User: The target is a TIR domain-containing protein from Mesangiospermae.

Target sequence: MYRGKDGERELSRSQKPDQLWEVFINHRGIDTKRSVAGLLYDNLTRHELHPFMDVKSMSPGDKLFETIDSAIRNCKVGVAIFSPHYCESEFCLHELATLLESKKKVIPIFVDIKPSELRVMVNGRFGVEELQRFRWALMEAKYIVGLAFDSSNG

Starting minibinder sequence: QRSKREIYEEVAERLGLETAEEGRRGLILIVALIRSKLAIAEADPNRDEFDERNIRVLRERLAIFEEALQ

Predicted structure:
């Protein structure tokens, strides 16, 4: 394995003057060991698209919310991979809400969970406004799914 | 039968992209998503008949979209 001197800090904008096609992958890592997220990342890396996954794209000690917010502002499309433990993660919910608030198109994928099972429970330390924001984001994302993939019939 | 450009334009519209070329890049994303979903679904030992129908639909769409990217 080479050390990869070039590009460690430059993934975001260097060397790519025309609209870098960044895809923000929003997922819950503990659900995704051999899941869609890893396969999607590998497939995108082999093609002209540039995936961002917070775990694989961040160094220890990075400022998580600030780095994530910057990646979201720069992405072209988000992919939200919903899974059984997704709604337990403040990071997942924050990323989803930020993607939607930034007017990014989001492609939702459901892995081992139905849209009806996605709920933000009052088990975290969310204030009323934060809880409403996350619930709004989930409702928005649930209704995007069918339209992105139903185009083959006309 | 839909042409490549028609597919690209539809993808661009649905993803909020401005051009057919951006639609082609969006289609690369869609193909990668379908491939990832198929890999998970095909590896599931507990698949039922509904899952098998979904797999067949995804394979058919994948073939159309992959041809459009050639």
């Amino acid at each position: 394995m080479y050390r990869g001197k070039d590009g460690e800090r430059e993934l975001s904008r260097s060397q790519k003057p025309d609209q870098l096609w960044e895809v923000f992958i929003n997922h819950r890592g503990i659900d995704t060991k051999r899941s869609v997220a890893g396969l999607l990342y590998d497939n995108l890396t082999r093609h002209e698209l540039h995936p961002f996954m917070d775990v694989k794209s961040m160094s220890p000690g990075d400022k998580l919310f600030e780095t994530i917010d910057s990646a979201i502002r720069n992405c072209k499309v988000g992919v939200a991979i919903f899974s059984p433990h997704y709604c337990e993660s403040e990071f997942c919910l924050h990323e989803l809400a930020t993607l939607l608030e930034s007017k990014k198109k989001v492609i939702p994928i459901f892995v081992d969970i139905k849209p009806s099972e996605l709920r933000v429970m009052v088990n975290g330390r969310f204030g009323v406004e934060e809880l409403q924001r996350f619930r709004w984001a989930l409702m928005e994302a649930k209704y995007i799914v069918g339209l992105a993939f139903d185009s083959s019939n006309g | 039968q839909r042409s490549k450009r028609e597919i690209y334009e539809e993808v661009a519209e649905r993803l909020g992209l401005e051009t057919a070329e951006e639609g082609r890049r969006g289609l690369i994303l869609i193909v990668a998503l379908i491939r990832s979903k198929l890999a998970i679904a095909e590896a599931d030992p507990n698949r039922d008949e509904f899952d098998e129908r979904n797999i067949r639909v995804l394979r058919e769409r994948l073939a159309i979209f992959e041809e459009a990217l050639q």

Every structure and binding effect discussed here is computed rather than measured. What does R14A/L58H do to the binder?

Reply: The pair is predicted to boost binding and becomes the current lead. In binder helix 1, Arg14 rests against target Leu147, whereas Ala14 only grazes target Lys105 and Gly146. In helix 3, Leu58 has no lasting contact, and His58 brushes target Phe149. These faint contacts don't explain the gain, and neither replacement can be credited alone.

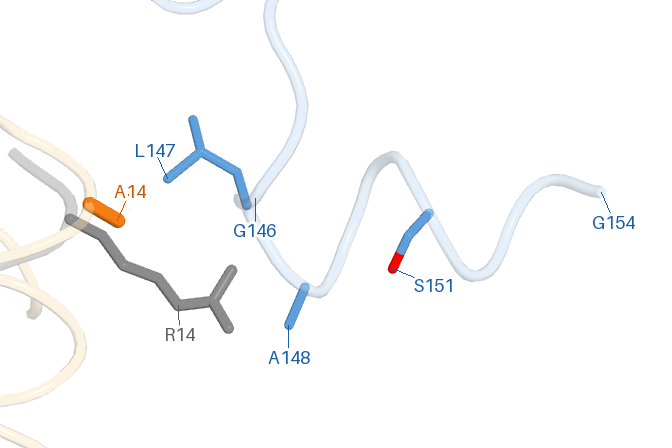
R14A, with the old side chain gray, the new one orange, and target residues including Gly146 and Leu147 blue. In every panel, a dashed line is a polar contact in that particular model; the text follows the consensus of the predictions, so the two can differ.

User: How does L33F fare?

Reply: It is computed to be strongly unfavorable. Leu33, in binder helix 2, nestles among target Leu40, Val79, Ile107, Ile109 and Phe149. With phenylalanine, no reliable bound arrangement emerges. The ring is hydrophobic too, but is probably too bulky or rigid for this spot.

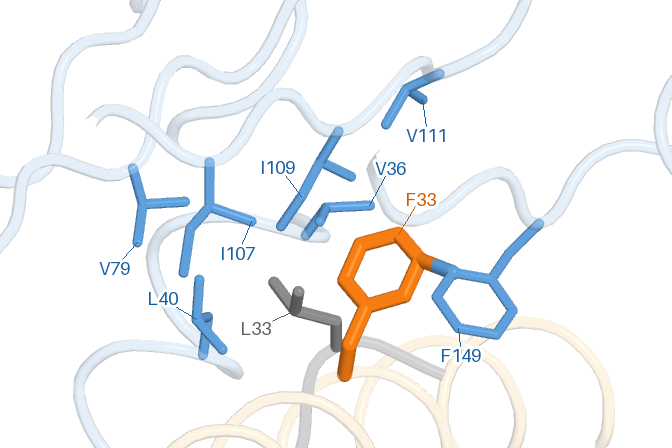
L33F among target Leu40, Val79, Ile107, Ile109 and Phe149.

User: What about R35E?

Reply: This replacement is computed to be favorable and joins the current lead. Arg35 in helix 2 hardly reaches target Asn43 and His47, while Glu35 forms a salt bridge with target Arg46 and a hydrogen bond to His47. A negative charge near Arg46 apparently outweighs the loss of the salt bridges from binder Arg24 and Arg25 to target Glu48.

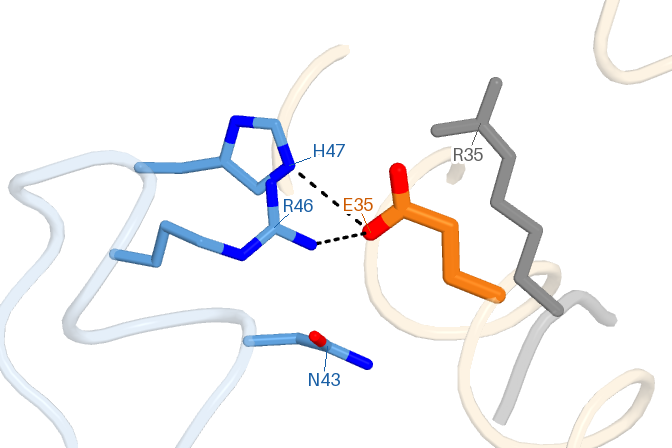
R35E beside target Asn43, Arg46 and His47.

User: And E22I?

Reply: E22I is predicted to diminish binding sharply. Glu22 in helix 2 hydrogen-bonds to target Trp21, and the variant cannot be placed on the target with confidence. An isoleucine side chain cannot accept that bond, which may account for the drop.

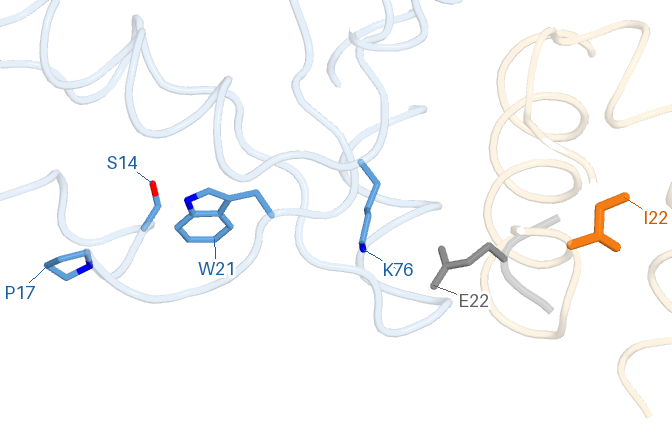
E22I near target Trp21 and Lys76.

User: What happens with E22W/L33D?

Reply: The combination is computed to be very unfavorable, with no dependable model of the complex. Helix 2 gives up both the glutamate that bonds to target Trp21 and the leucine in the hydrophobic patch around target Ile107. Burying a charged aspartate is probably costly, though the two effects aren't separated.

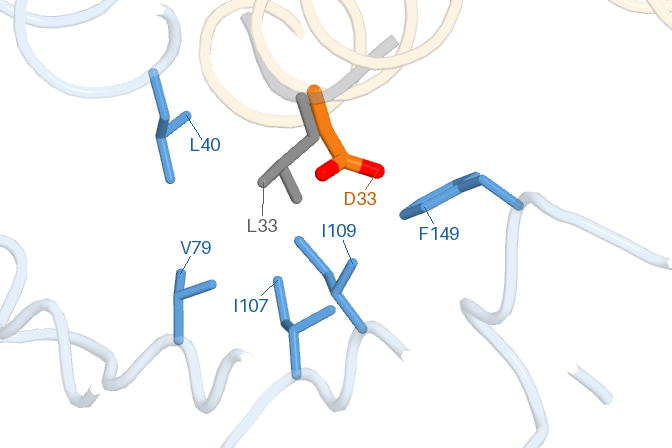
L33D, with the variant overlaid on the earlier design's pose, among target Leu40, Val79, Ile107 and Ile109.

User: What does L15R do?

Reply: It is predicted to diminish binding greatly. Leu15 in helix 1 lies against target Val77 and Ile107, and with arginine the binder's position becomes uncertain. That nonpolar surface likely offers a charged group nothing in return for shedding water.

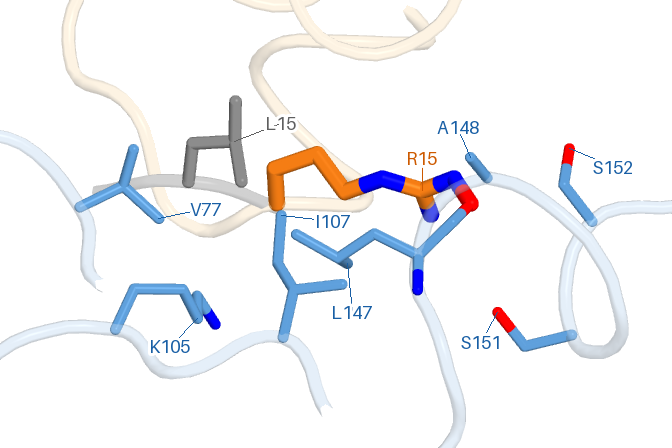
L15R near target Val77, Lys105 and Ile107.

User: How about R24F?

Reply: This variant is computed to be highly unfavorable. Neither Arg24 in the current lead's helix 2 nor the new Phe24 keeps a steady hold on the target, although binder Arg61 gains contact with target Phe149. The contacts leave this result unexplained.

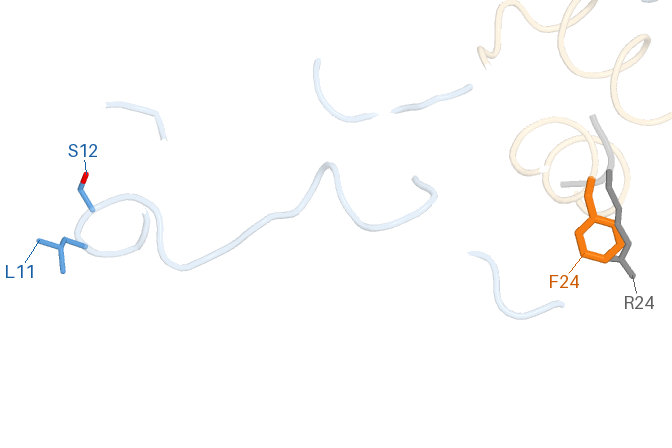
R24F with target Leu11 and Ser12.

User: What comes of A14K/L17E?

Reply: It is computed to be roughly neutral, so the current lead stays. There, binder Ala14 touches target Leu147, and the binder's loop residue Leu17 leans on target Trp21. Lys14 and Glu17 merely skim target Ala148 and Lys105, respectively. The binder shifts, its Arg25 moving from Trp21 to target Glu22 and Lys76, so new contacts may offset lost ones.

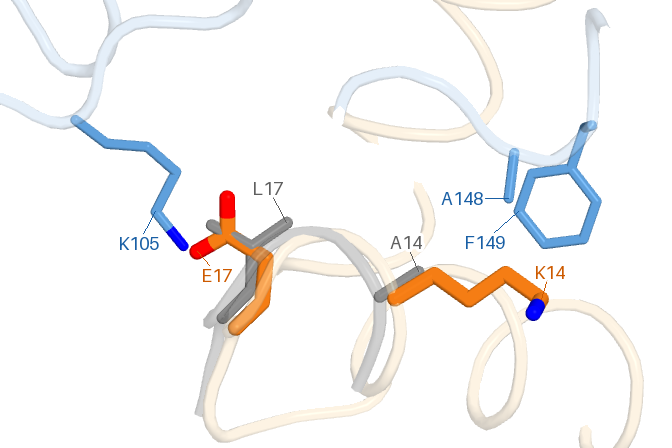
A14K/L17E, with the old binder overlaid on the new pose, near target Lys105, Ala148 and Phe149.

User: And L15Q/S36V?

Reply: Together they are predicted to diminish binding severely. Gln15 loses leucine's hold on target Val77 and Ile107. Ser36 in helix 2 touches target Leu39 and Leu40, hydrogen-bonding to the Leu40 backbone and to target Asn43. The variant docks differently, with its new valine against target Val23 and Leu44. Either lost hydrophobic packing or the missing hydroxyl could be responsible.

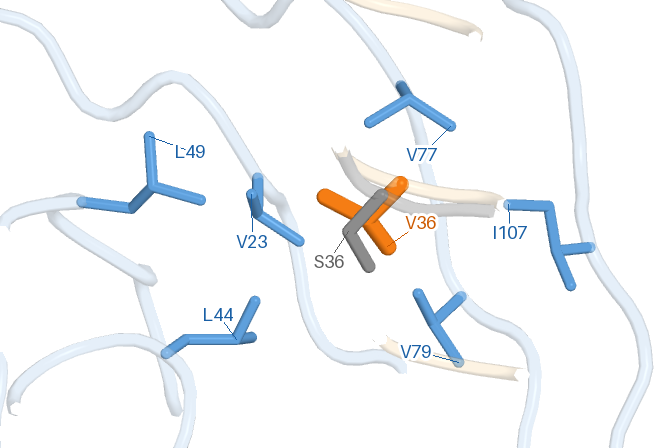
S36V, with the old binder overlaid on the new pose, near target Val23 and Leu44.

User: What is the effect of S36T?

Reply: It is predicted to boost binding and is carried forward. Like serine, Thr36 contacts target Leu39 and Leu40 and hydrogen-bonds to target Asn43. The backbone bond disappears, but threonine also reaches target Val36. Its extra methyl group plausibly adds packing while its hydroxyl still serves Asn43.

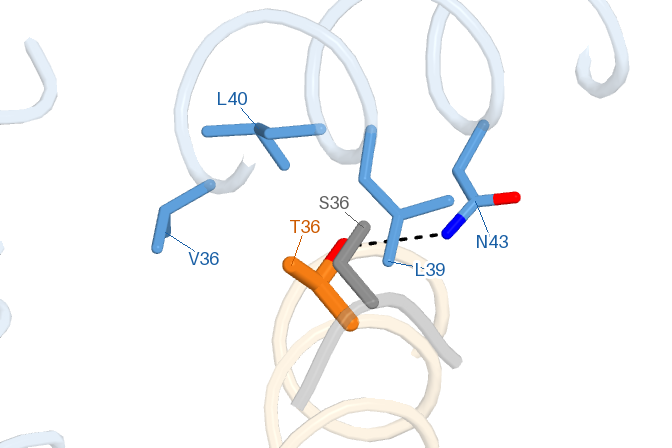
S36T beside target Val36, Leu39, Leu40 and Asn43.

User: How does T36M/F50Y compare?

Reply: Against the current lead, it is computed to be unfavorable. Binder Met36 meets target Val36 and Ile109 but lacks threonine's contacts with Leu39, Leu40 and Asn43. In helix 3, Phe50 grazes target Asn153, and Tyr50 grazes target Gly154. The lost hydrogen bond is a plausible cause, though T36M isn't isolated.

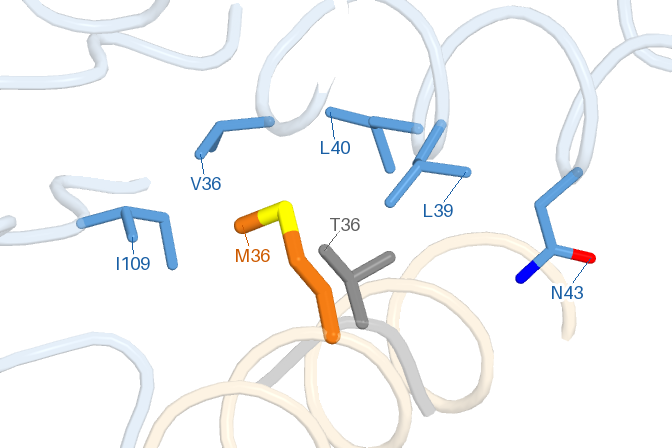
T36M near target Val36, Asn43 and Ile109.

User: What about A32E?

Reply: That replacement is predicted to diminish binding. Ala32 in helix 2 sits against target Asn43 and Leu44. Glu32 adds hydrogen bonds to target Asn43 and His47, but binder Glu22 loses its bond to target Trp21, and binder Leu29 trades target Trp21 and Ile107 for Leu44. Fitting in a larger side chain seems to unsettle the rest of the helix.

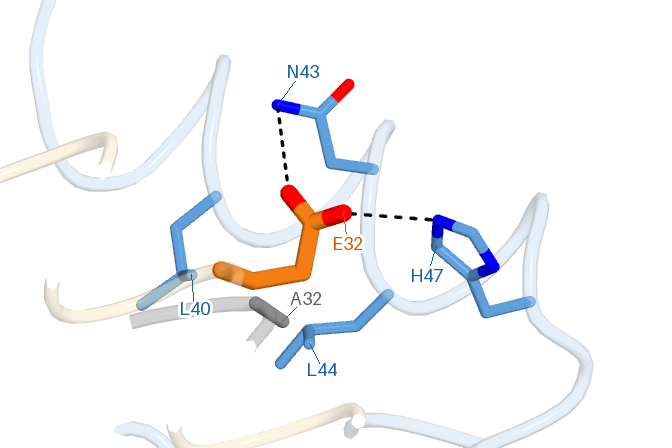
A32E beside target Asn43, Leu44 and His47.

User: And A32E/K37A?

Reply: This too is computed to be unfavorable. Glu32 again bonds to target Asn43 and His47, while binder Glu35 loses its links to target Arg46 and His47. Binder position 37, in helix 2, touches target Phe149 as either lysine or alanine, and shortening it does not rescue A32E.

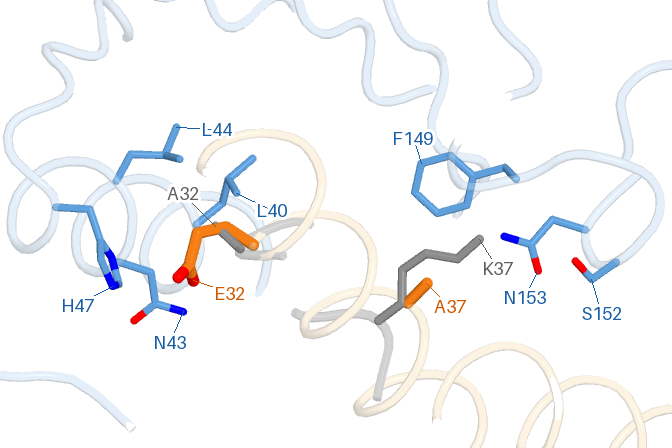
A32E/K37A with target Asn43, Leu44, His47 and Phe149.

User: What does G16Q/A32F do?

Reply: The pair is predicted to diminish binding markedly. In the binder's loop, Gln16 rests on target Lys105, which glycine scarcely reaches. Phe32 contacts target Leu39, Leu40 and Asn43, giving up alanine's contact with Leu44. The binder shifts, and its Glu35 loses both partners. Crowding by the ring is a reasonable guess, but G16Q may contribute.

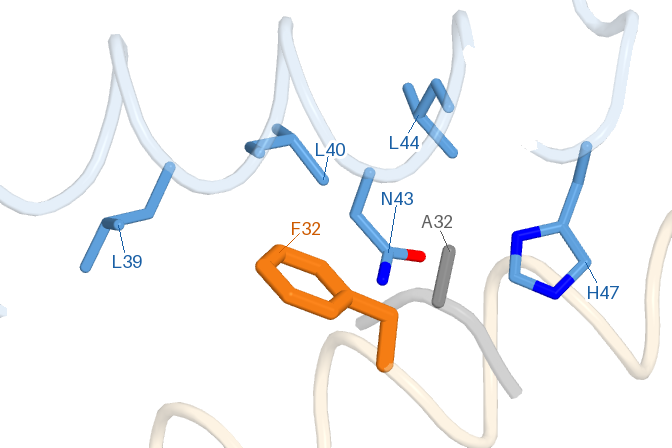
A32F among target Leu39, Leu40, Asn43 and Leu44.

User: How does L15S/I28W fare?

Reply: It is computed to be strongly unfavorable, and no trustworthy placement emerges. In the current lead, Leu15 contacts target Val77, Ile107 and Leu147, while Ile28 in helix 2 meets target His47 and Leu49. Serine may be too small and polar, tryptophan too large, or both.

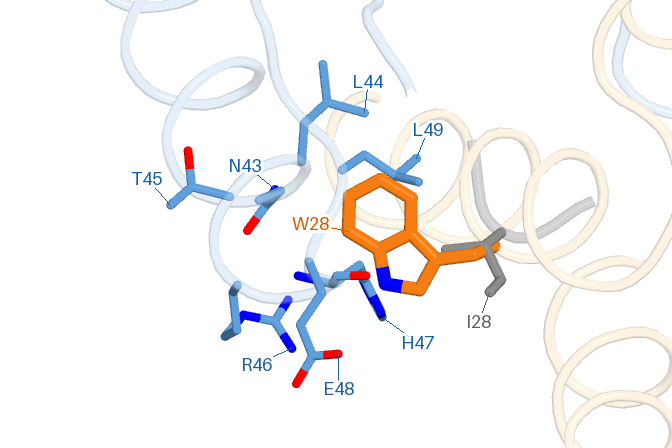
I28W, with the variant overlaid on the earlier design's pose, near target His47 and Leu49.

User: What about L17E by itself?

Reply: Alone, it is predicted to diminish binding. The binder's loop exchanges leucine's packing against target Trp21 for a salt bridge to target Lys76. Meanwhile, binder Leu15 leaves target Val77 and Ile107, and binder Glu22 loses its bond to Trp21. In this lead, the new charge pairing apparently fails to repay those losses.

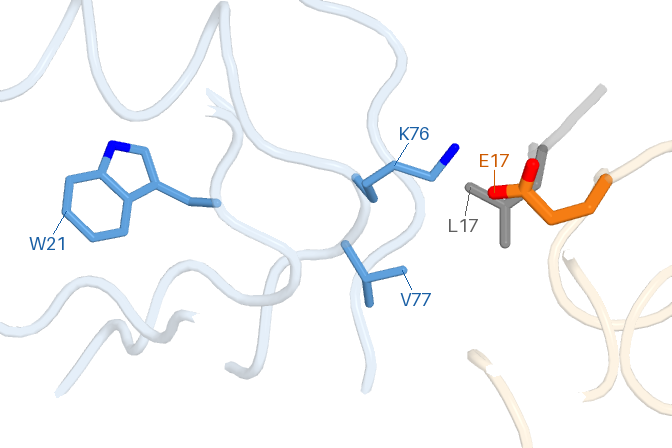
L17E beside target Trp21, Lys76 and Val77.

User: Which design ranks best overall, and what does this target want from a binder?

Reply: The best carries R14A/R35E/S36T/L58H, a set predicted to boost binding greatly over the start.

Final sequence: QRSKREIYEEVAEALGLETAEEGRRGLILIVALIETKLAIAEADPNRDEFDERNIRVHRERLAIFEEALQ

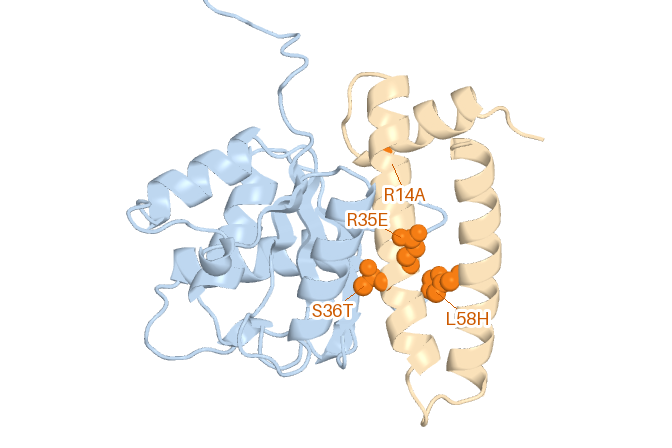
The whole final complex, with the target pale blue, the binder pale orange, and side chains that differ from the start as orange spheres.

The predictions favor an aliphatic core centered on binder helix 2. Binder Leu29 and Leu33 cover the hydrophobic surface around target Val23, Val77, Val79 and Ile107, flanked by binder Leu15 and Ile28. The binder's Leu17 rests on target Trp21.

Around that core, they favor well-matched polar groups: binder Glu22 for target Trp21 and Lys76, binder Glu35 for target Arg46 and His47, and binder Thr36, which combines packing with a hydrogen bond to target Asn43. Binder position 32 does best as a small alanine.

They disfavor phenylalanine at binder position 33, arginine at 15, isoleucine at 22 and, for unclear reasons, phenylalanine at 24. They also weigh against adding hydrogen bonds or salt bridges at the expense of existing contacts, as with A32E or L17E alone.